A surface that mixes lysine and arginine with tyrosines and small hydrophobic patches sets a binder a chemical problem: it must pair with charges that water already solvates well, while covering the nonpolar groups between them. Here that surface belongs to an acyltransferase from a Gammaproteobacteria bacterium, possibly a single domain of it, and the binder is a nanobody. All structures are computed, and every effect on binding is judged from those models rather than measured.

The target: MQSLEGLKLGVDAERVLVGSSAENRAAALALVSQGKRFLHIYSRDLDHAIYDNPPFVEAVRKLALYSRYSQIRILVRNSEKIVSRGHGLVALAQQLSSFIQIRKPAPDHDGYNEAFLVVDKMGVLHRKLSDRYEGEVSFHAPEQAAVLVKFFDEVWELSEPDPQLRRLHI

The starting nanobody: QVQLQESGGGLVQPGGSLRLSCAASGSTISDNDVGWYRQAPGKQREPVAISDVDGDLSYAEPVKGRFTISRDNAQNKVYLQMNSLKPEDTAVYYCWLRDFEDFEDSWGQGTQVTVSS

Modelled complex:
Amino acid sequence: MQSLEGLKLGVDAERVLVGSSAENRAAALALVSQGKRFLHIYSRDLDHAIYDNPPFVEAVRKLALYSRYSQIRILVRNSEKIVSRGHGLVALAQQLSSFIQIRKPAPDHDGYNEAFLVVDKMGVLHRKLSDRYEGEVSFHAPEQAAVLVKFFDEVWELSEPDPQLRRLHI
Amino acid sequence: QVQLQESGGGLVQPGGSLRLSCAASGSTISDNDVGWYRQAPGKQREPVAISDVDGDLSYAEPVKGRFTISRDNAQNKVYLQMNSLKPEDTAVYYCWLRDFEDFEDSWGQGTQVTVSS
């Protein structure tokens, strides 16, 4: 993977290929660390290898607390691994519930197999297959971000809080 | 309701300089992200220089070291100093403001910069 050092959210449109859990983890952290308003995560199971680590959780906390306007929305299709193992991002969402919401997509979207993370409607980390790590990251992809956020919002409007996550007590 | 008016464009020889100015009304630049984008014929509009709400500056790689963005919060204006201009800098330059609260973008009408030998 090419270095992400010096790439700026909202300026650098270069598309960088990722292909491993470590590369996805680094890309997600680099994007979210520059976020100020919005975070959208669409995920099958909230990939522990990418999202369940202290640097990423802290970056999300800083985004959530950046201002009273911050909004973080997370869609998770399957919460079984979260329930059995815990997940630092889920614990954070419970602490900051006015800023971070997690929902489960309606079954109507069972055929959608992609995974993505969008920061400030501009930065995009996108995998075409959620069970693989091949993907790309860009710090400035507003047209792609708009497409993904529109899809996210359509799924979000029909989604509900996941009953399995309500039973977690931290 | 936000209005952005650019000025300062024109024709200049390679190696020359221009200073673009953007007057904003209907919004306060000090509370928002502001910047400059450009669009060459047949290409997509691309960011050139951004001054974010915290005062952090970001520049596209082709212009680093040659262009400087600045603000005058008292006059509600944004500037782009363009030095060492190249033919590749030829484009329409747009002032840009992103409202921090609603994340809506506002654009000026654009000012033409032409760098020709």

Residues are numbered sequentially along each chain, not by an antibody scheme. The nanobody's CDR2 faces target K8, V11, K36 and Y66, while CDR3 lies along target R37, F38, Y66, S67, Y69, D120 and M122. Each variant changes the nanobody and is compared with the current lead, initially the starting design.

Begin with D54->S in CDR2, where the aspartate forms a salt bridge with target K36 and a hydrogen bond to target Y66. This variant probably binds much less strongly. The model cannot place it reliably, so its contacts are unknown, but a short, neutral serine is unlikely to do both of the carboxylate's jobs.

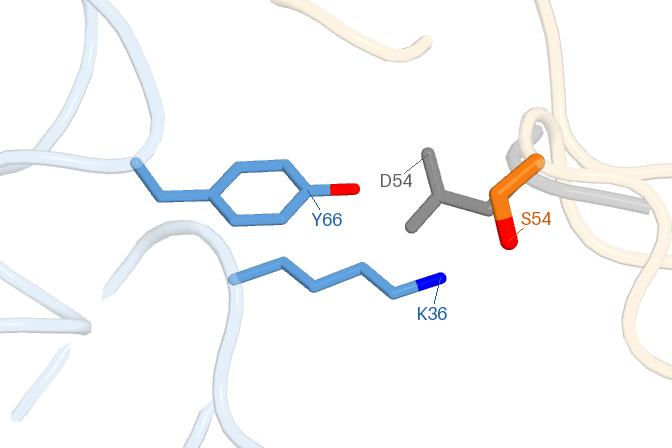
D54->S is laid onto the starting pose near target K36 and Y66, with the old side chain gray, the new one orange and target residues blue. Dashes in these pictures mark polar contacts in a single prediction; the text goes by what most predictions agree on, which may be fewer bonds.

Next comes S58->I + E101->Y. S58 in CDR2 rests against target K8, while E101 in CDR3 hydrogen-bonds to target Y69, leans on it, and makes a backbone hydrogen bond to target R37. If you make both swaps, predicted binding goes down sharply. No dependable arrangement emerges. Both side chains grow, so crowding is plausible, but neither can be singled out.

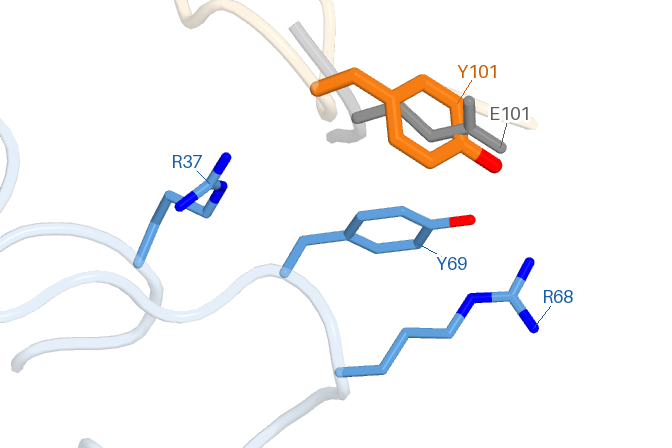
E101->Y is shown with target R37, R68 and Y69.

F100->V alters a CDR3 residue that nestles against target Y66, S67 and Y69 and hydrogen-bonds through its backbone to target R37. The prediction is strongly unfavorable. The variant's position on the target is uncertain, and valine is probably too short to span the patch that the ring covers.

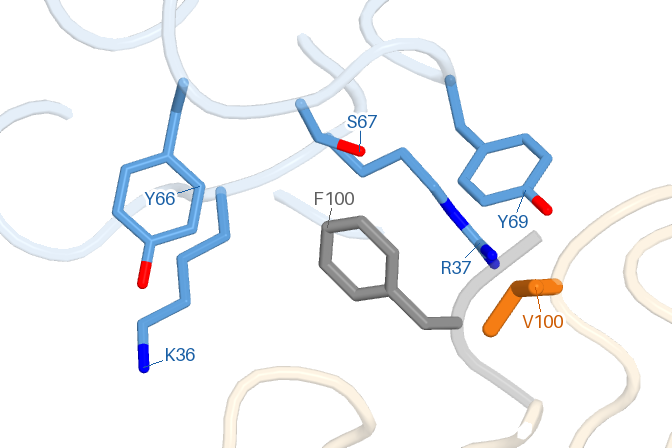
F100->V is shown with target K36, R37, Y66, S67 and Y69.

Further along CDR3, F103->W replaces a ring lying against target R37, F38 and D120. From what the model says, this likely enhances binding greatly. Tryptophan keeps those contacts and adds a hydrogen bond to the backbone of target D120. Its indole offers a broader face and an NH donor that phenylalanine lacks, which probably explains the gain. This variant becomes the current lead.

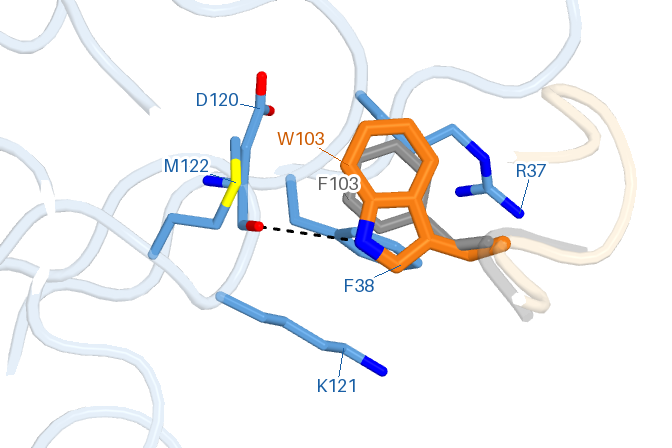
F103->W is shown with target R37, F38, D120, K121 and M122.

In the current lead, D33 of CDR1 forms a salt bridge with target K36, and I50 of CDR2 sits against target V11. For the D33->K + I50->N variant, the predicted strength of binding shrinks. K33 only grazes target L9, and N50 only brushes target G10 and V11, although nanobody D54 picks up a salt bridge to K36. The cost could come from putting a positive charge near a lysine, from weakening a hydrophobic contact, or from both.

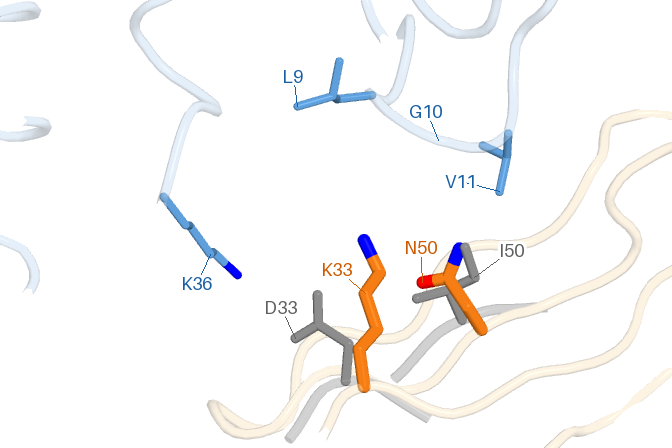
D33->K + I50->N is shown with target L9, G10, V11 and K36.

I50->R + S58->D changes two CDR2 residues that both touch target V11, with S58 also meeting target K8. This variant probably binds far less strongly. R50 hydrogen-bonds to the backbone of target L9 and G10, while D58 hardly reaches K8 or V11. The new bonds apparently cannot compensate for surrounding a valine with charges.

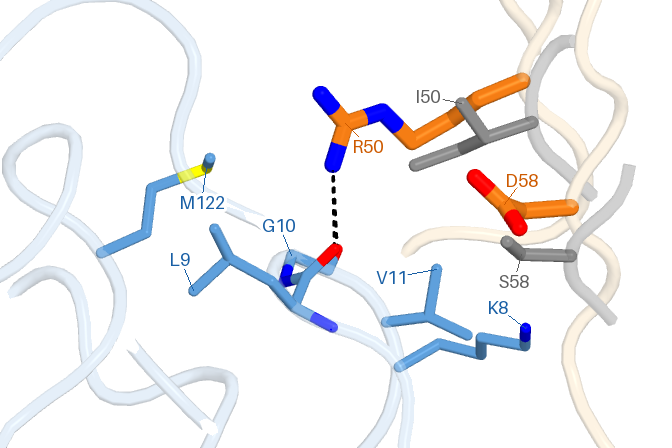
I50->R + S58->D is shown with target K8, L9, G10, V11 and M122.

Now take D52->G + F100->L. D52 in CDR2 lies against target K36 and forms a salt bridge with it, and F100 covers target K36, R37, Y66, S67 and Y69. With these swaps, modelled binding goes down. G52 just skims Y66, and L100 retains only Y66 and the backbone bond to R37. The nanobody shifts: its D33 and V53 gain contact with Y66, but its framework P47 leaves target V11 and H140, and its I50 leaves V11. Losing either the charge or the ring could be responsible.

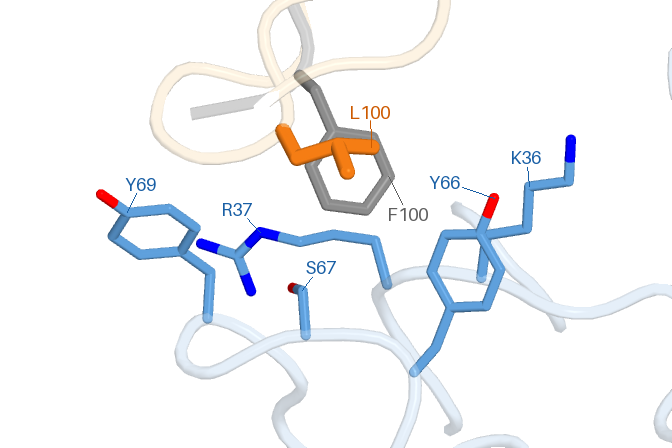
F100->L is shown with target K36, R37, Y66, S67 and Y69.

S58->D on its own replaces the small side chain beside target K8 and V11. The computed effect is strongly unfavorable. D58 still touches K8 but forms no salt bridge, and both it and nanobody I50 lose contact with V11. A nearby lysine does not guarantee an ion pair, and the carboxylate probably disturbs the nonpolar contact next door.

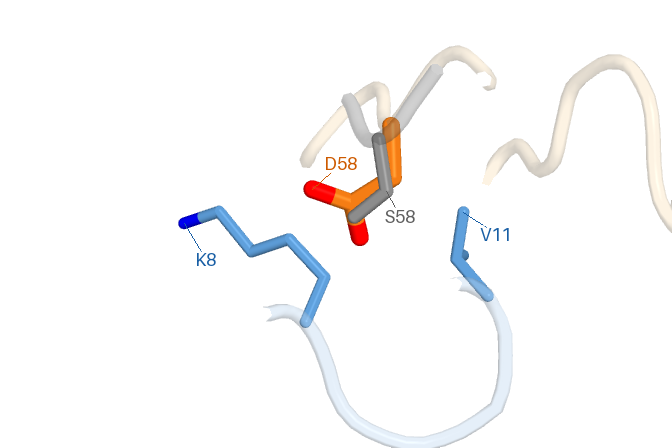
S58->D is shown with target K8 and V11.

Y59->F removes the hydroxyl from a CDR2 tyrosine that makes only glancing contact with target V11. According to the model, this likely diminishes binding greatly. The variant cannot be positioned with confidence, and so faint a contact does not explain the loss.

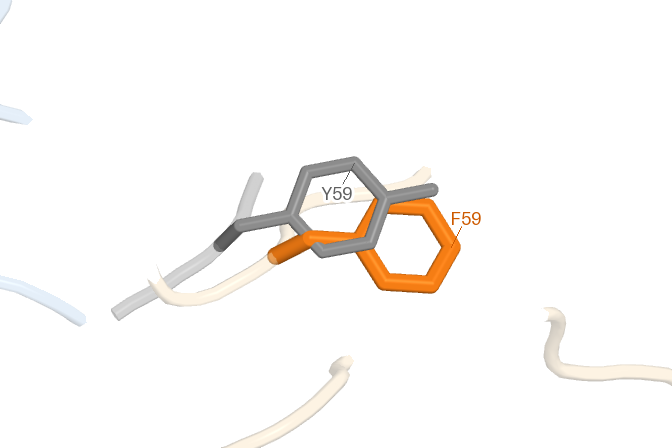
Y59->F is shown with no target residue close enough to be drawn.

R98->Y changes a CDR3 arginine that, in the current lead, only just reaches target D120 and M122. Expected binding strength shrinks steeply. The model settles on no clear placement. A rigid ring may fit poorly where a flexible, charged chain sat, though the contacts do not establish this.

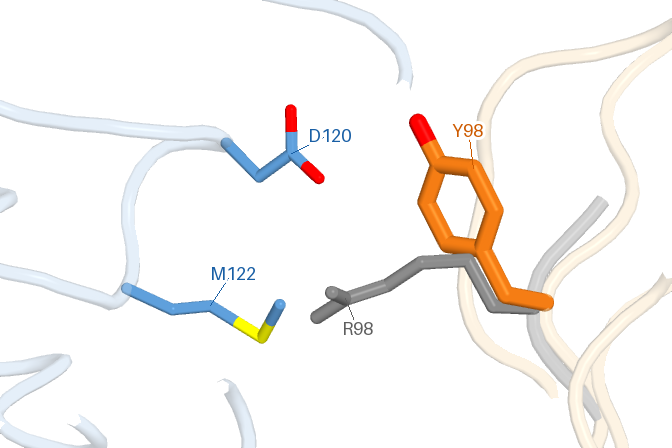
R98->Y is laid onto the current lead's pose near target D120 and M122.

D52->W + R98->V replaces both the aspartate paired with target K36 and that arginine near target D120 and M122. The variant probably binds much less strongly. Its placement is unreliable. Trading a salt bridge for a bulky ring is a plausible cause, but the swap at 98 may matter as much.

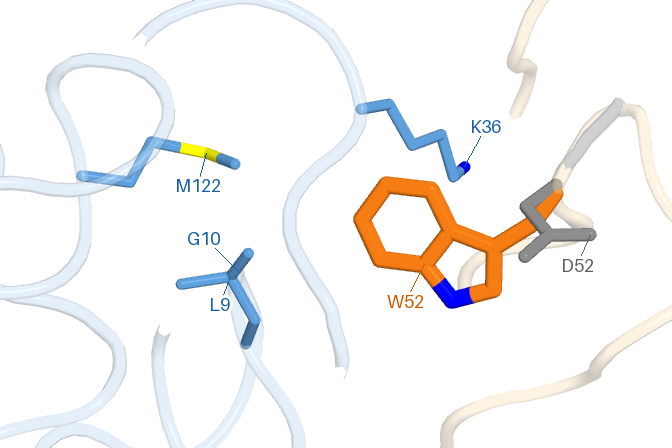
D52->W is laid onto the current lead's pose near target L9, G10, K36 and M122.

S58->T + Y59->F adds a methyl group beside target K8 and V11 and removes the hydroxyl from the tyrosine skirting V11. If you make this pair, predicted binding goes down a long way. Both positions keep their contacts, yet nanobody I50 comes away from V11. Because Y59->F alone already carries a large predicted loss, threonine cannot be judged separately.

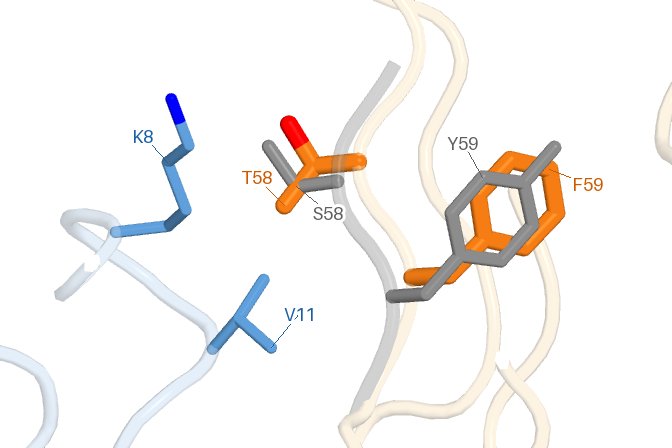
S58->T + Y59->F is shown with target K8 and V11.

E101->L puts a hydrocarbon in place of the glutamate that lies against target Y69 and hydrogen-bonds to it. The prediction is unfavorable. L101 keeps the backbone bond to target R37 and still touches Y69, without the hydrogen bond. Nanobody R98 gains contact with target M122, but nanobody F100 loses Y69 and S58 loses target V11. Leucine's shape may unsettle the neighboring ring.

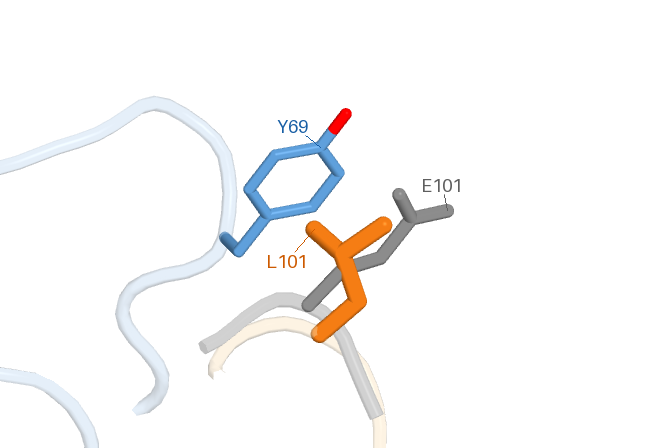
E101->L is shown with target Y69.

E101->V + D102->T changes the same glutamate, the partner of target Y69 and R37, along with a CDR3 aspartate that has no lasting target contact. The model suggests that this likely enhances binding. V101 keeps the R37 backbone bond and the Y69 contact, and T102 stays clear of the target. S58 again loses target V11, but this time F100 stays on Y69. Valine may fit better than leucine, or threonine may help shape the loop, so the credit belongs to the pair. Both swaps join W103 in the current lead.

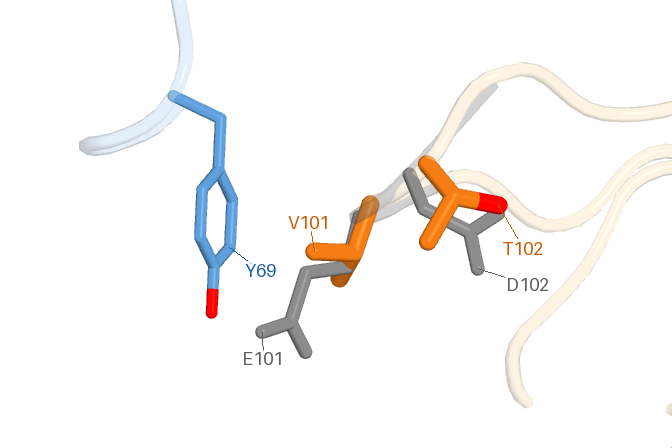
E101->V + D102->T is shown with target Y69.

D33->S removes the CDR1 salt bridge to target K36. For this variant, the predicted strength of binding grows. S33 makes no persistent target contact, but nanobody D54 takes up a salt bridge with K36 and V53 settles against target Y66. The aspartates may have been competing for the lysine. D54 made the same gain with D33->K + I50->N, so that bridge alone does not ensure improvement. S33 is carried into the current lead.

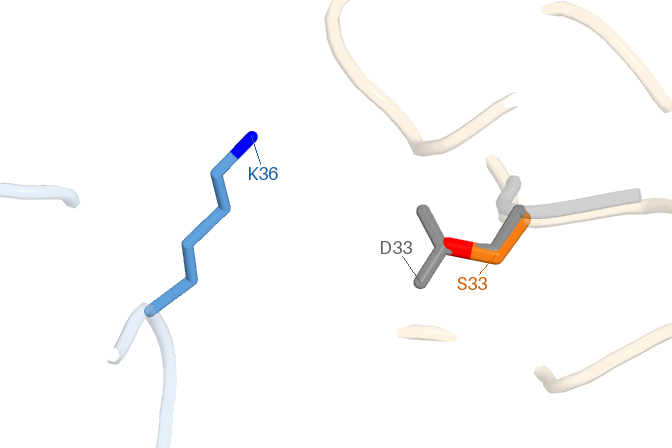
D33->S is shown with target K36.

I50->V + F100->K shortens the side chain against target V11 and replaces the ring spanning target K36, R37, Y66, S67 and Y69. This variant probably binds far less strongly. V50 scarcely reaches V11, and K100 keeps only its backbone bond to R37. Nanobody D56 gains a salt bridge to K36, but V53 loses Y66 and W103 loses target K121. Both swaps give up nonpolar contact, and the lysine may also be repelled by K36 and R37.

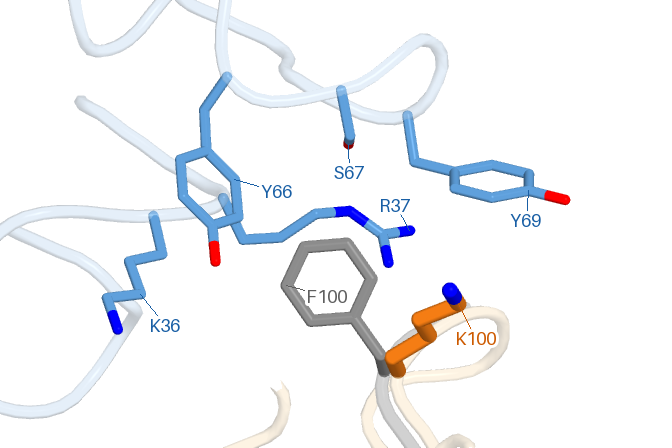
F100->K is shown with target K36, R37, Y66, S67 and Y69.

W103->E replaces the indole that lies against target R37, F38, D120 and K121 and hydrogen-bonds to the D120 backbone. If you make this swap, expected binding goes down sharply. The model finds no trustworthy arrangement. Despite the positive charges nearby, glutamate probably cannot replace the broad ring or its donor, and D120 may repel it.

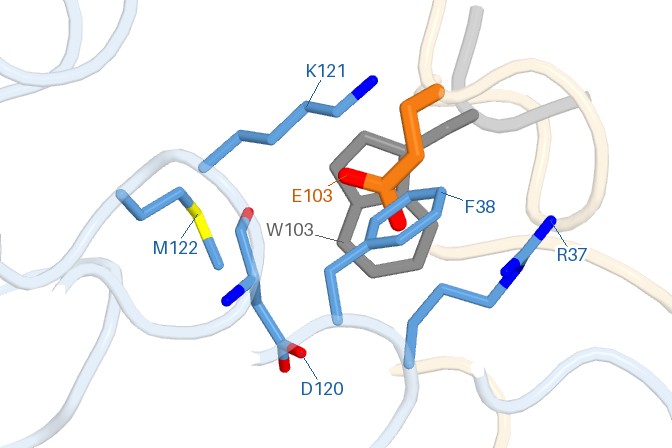
W103->E is shown with target R37, F38, D120, K121 and M122.

The best design overall carries D33->S + E101->V + D102->T + F103->W. It is predicted to bind much more strongly than the starting nanobody, and its interface is modelled with confidence.

Its sequence: QVQLQESGGGLVQPGGSLRLSCAASGSTISDNSVGWYRQAPGKQREPVAISDVDGDLSYAEPVKGRFTISRDNAQNKVYLQMNSLKPEDTAVYYCWLRDFVTWEDSWGQGTQVTVSS

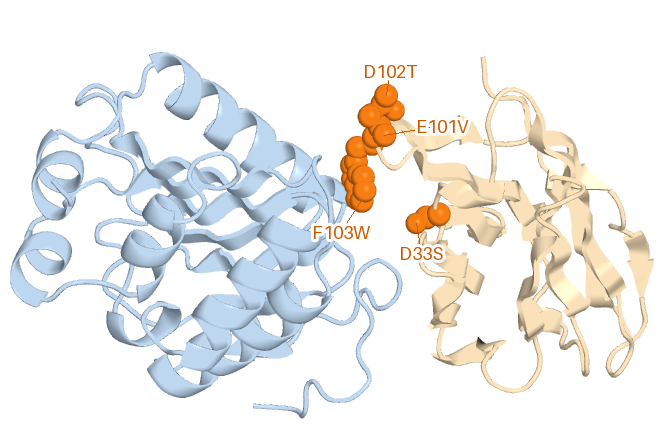
The final complex shows the target in pale blue and the nanobody in pale orange, with side chains that differ from the start as orange spheres.

For this target, the predictions favor aromatic rings in CDR3: phenylalanine at 100 across target Y66, S67 and Y69, and tryptophan at 103 against target R37 and F38, hydrogen-bonded to the D120 backbone. The backbone at 100 and 101 holds R37, and valine at 101 is favored together with threonine at 102. Target K36 is best served by aspartates at 52 and 54, with a neutral serine at 33. Around target K8 and V11, the models favor keeping nanobody P47, I50 and a small, uncharged S58, though I50 was only changed alongside other swaps. They also favor keeping Y59 and R98, despite their faint contacts. They disfavor smaller or charged replacements for the rings, charges beside V11, and acids added merely because a lysine or arginine is close.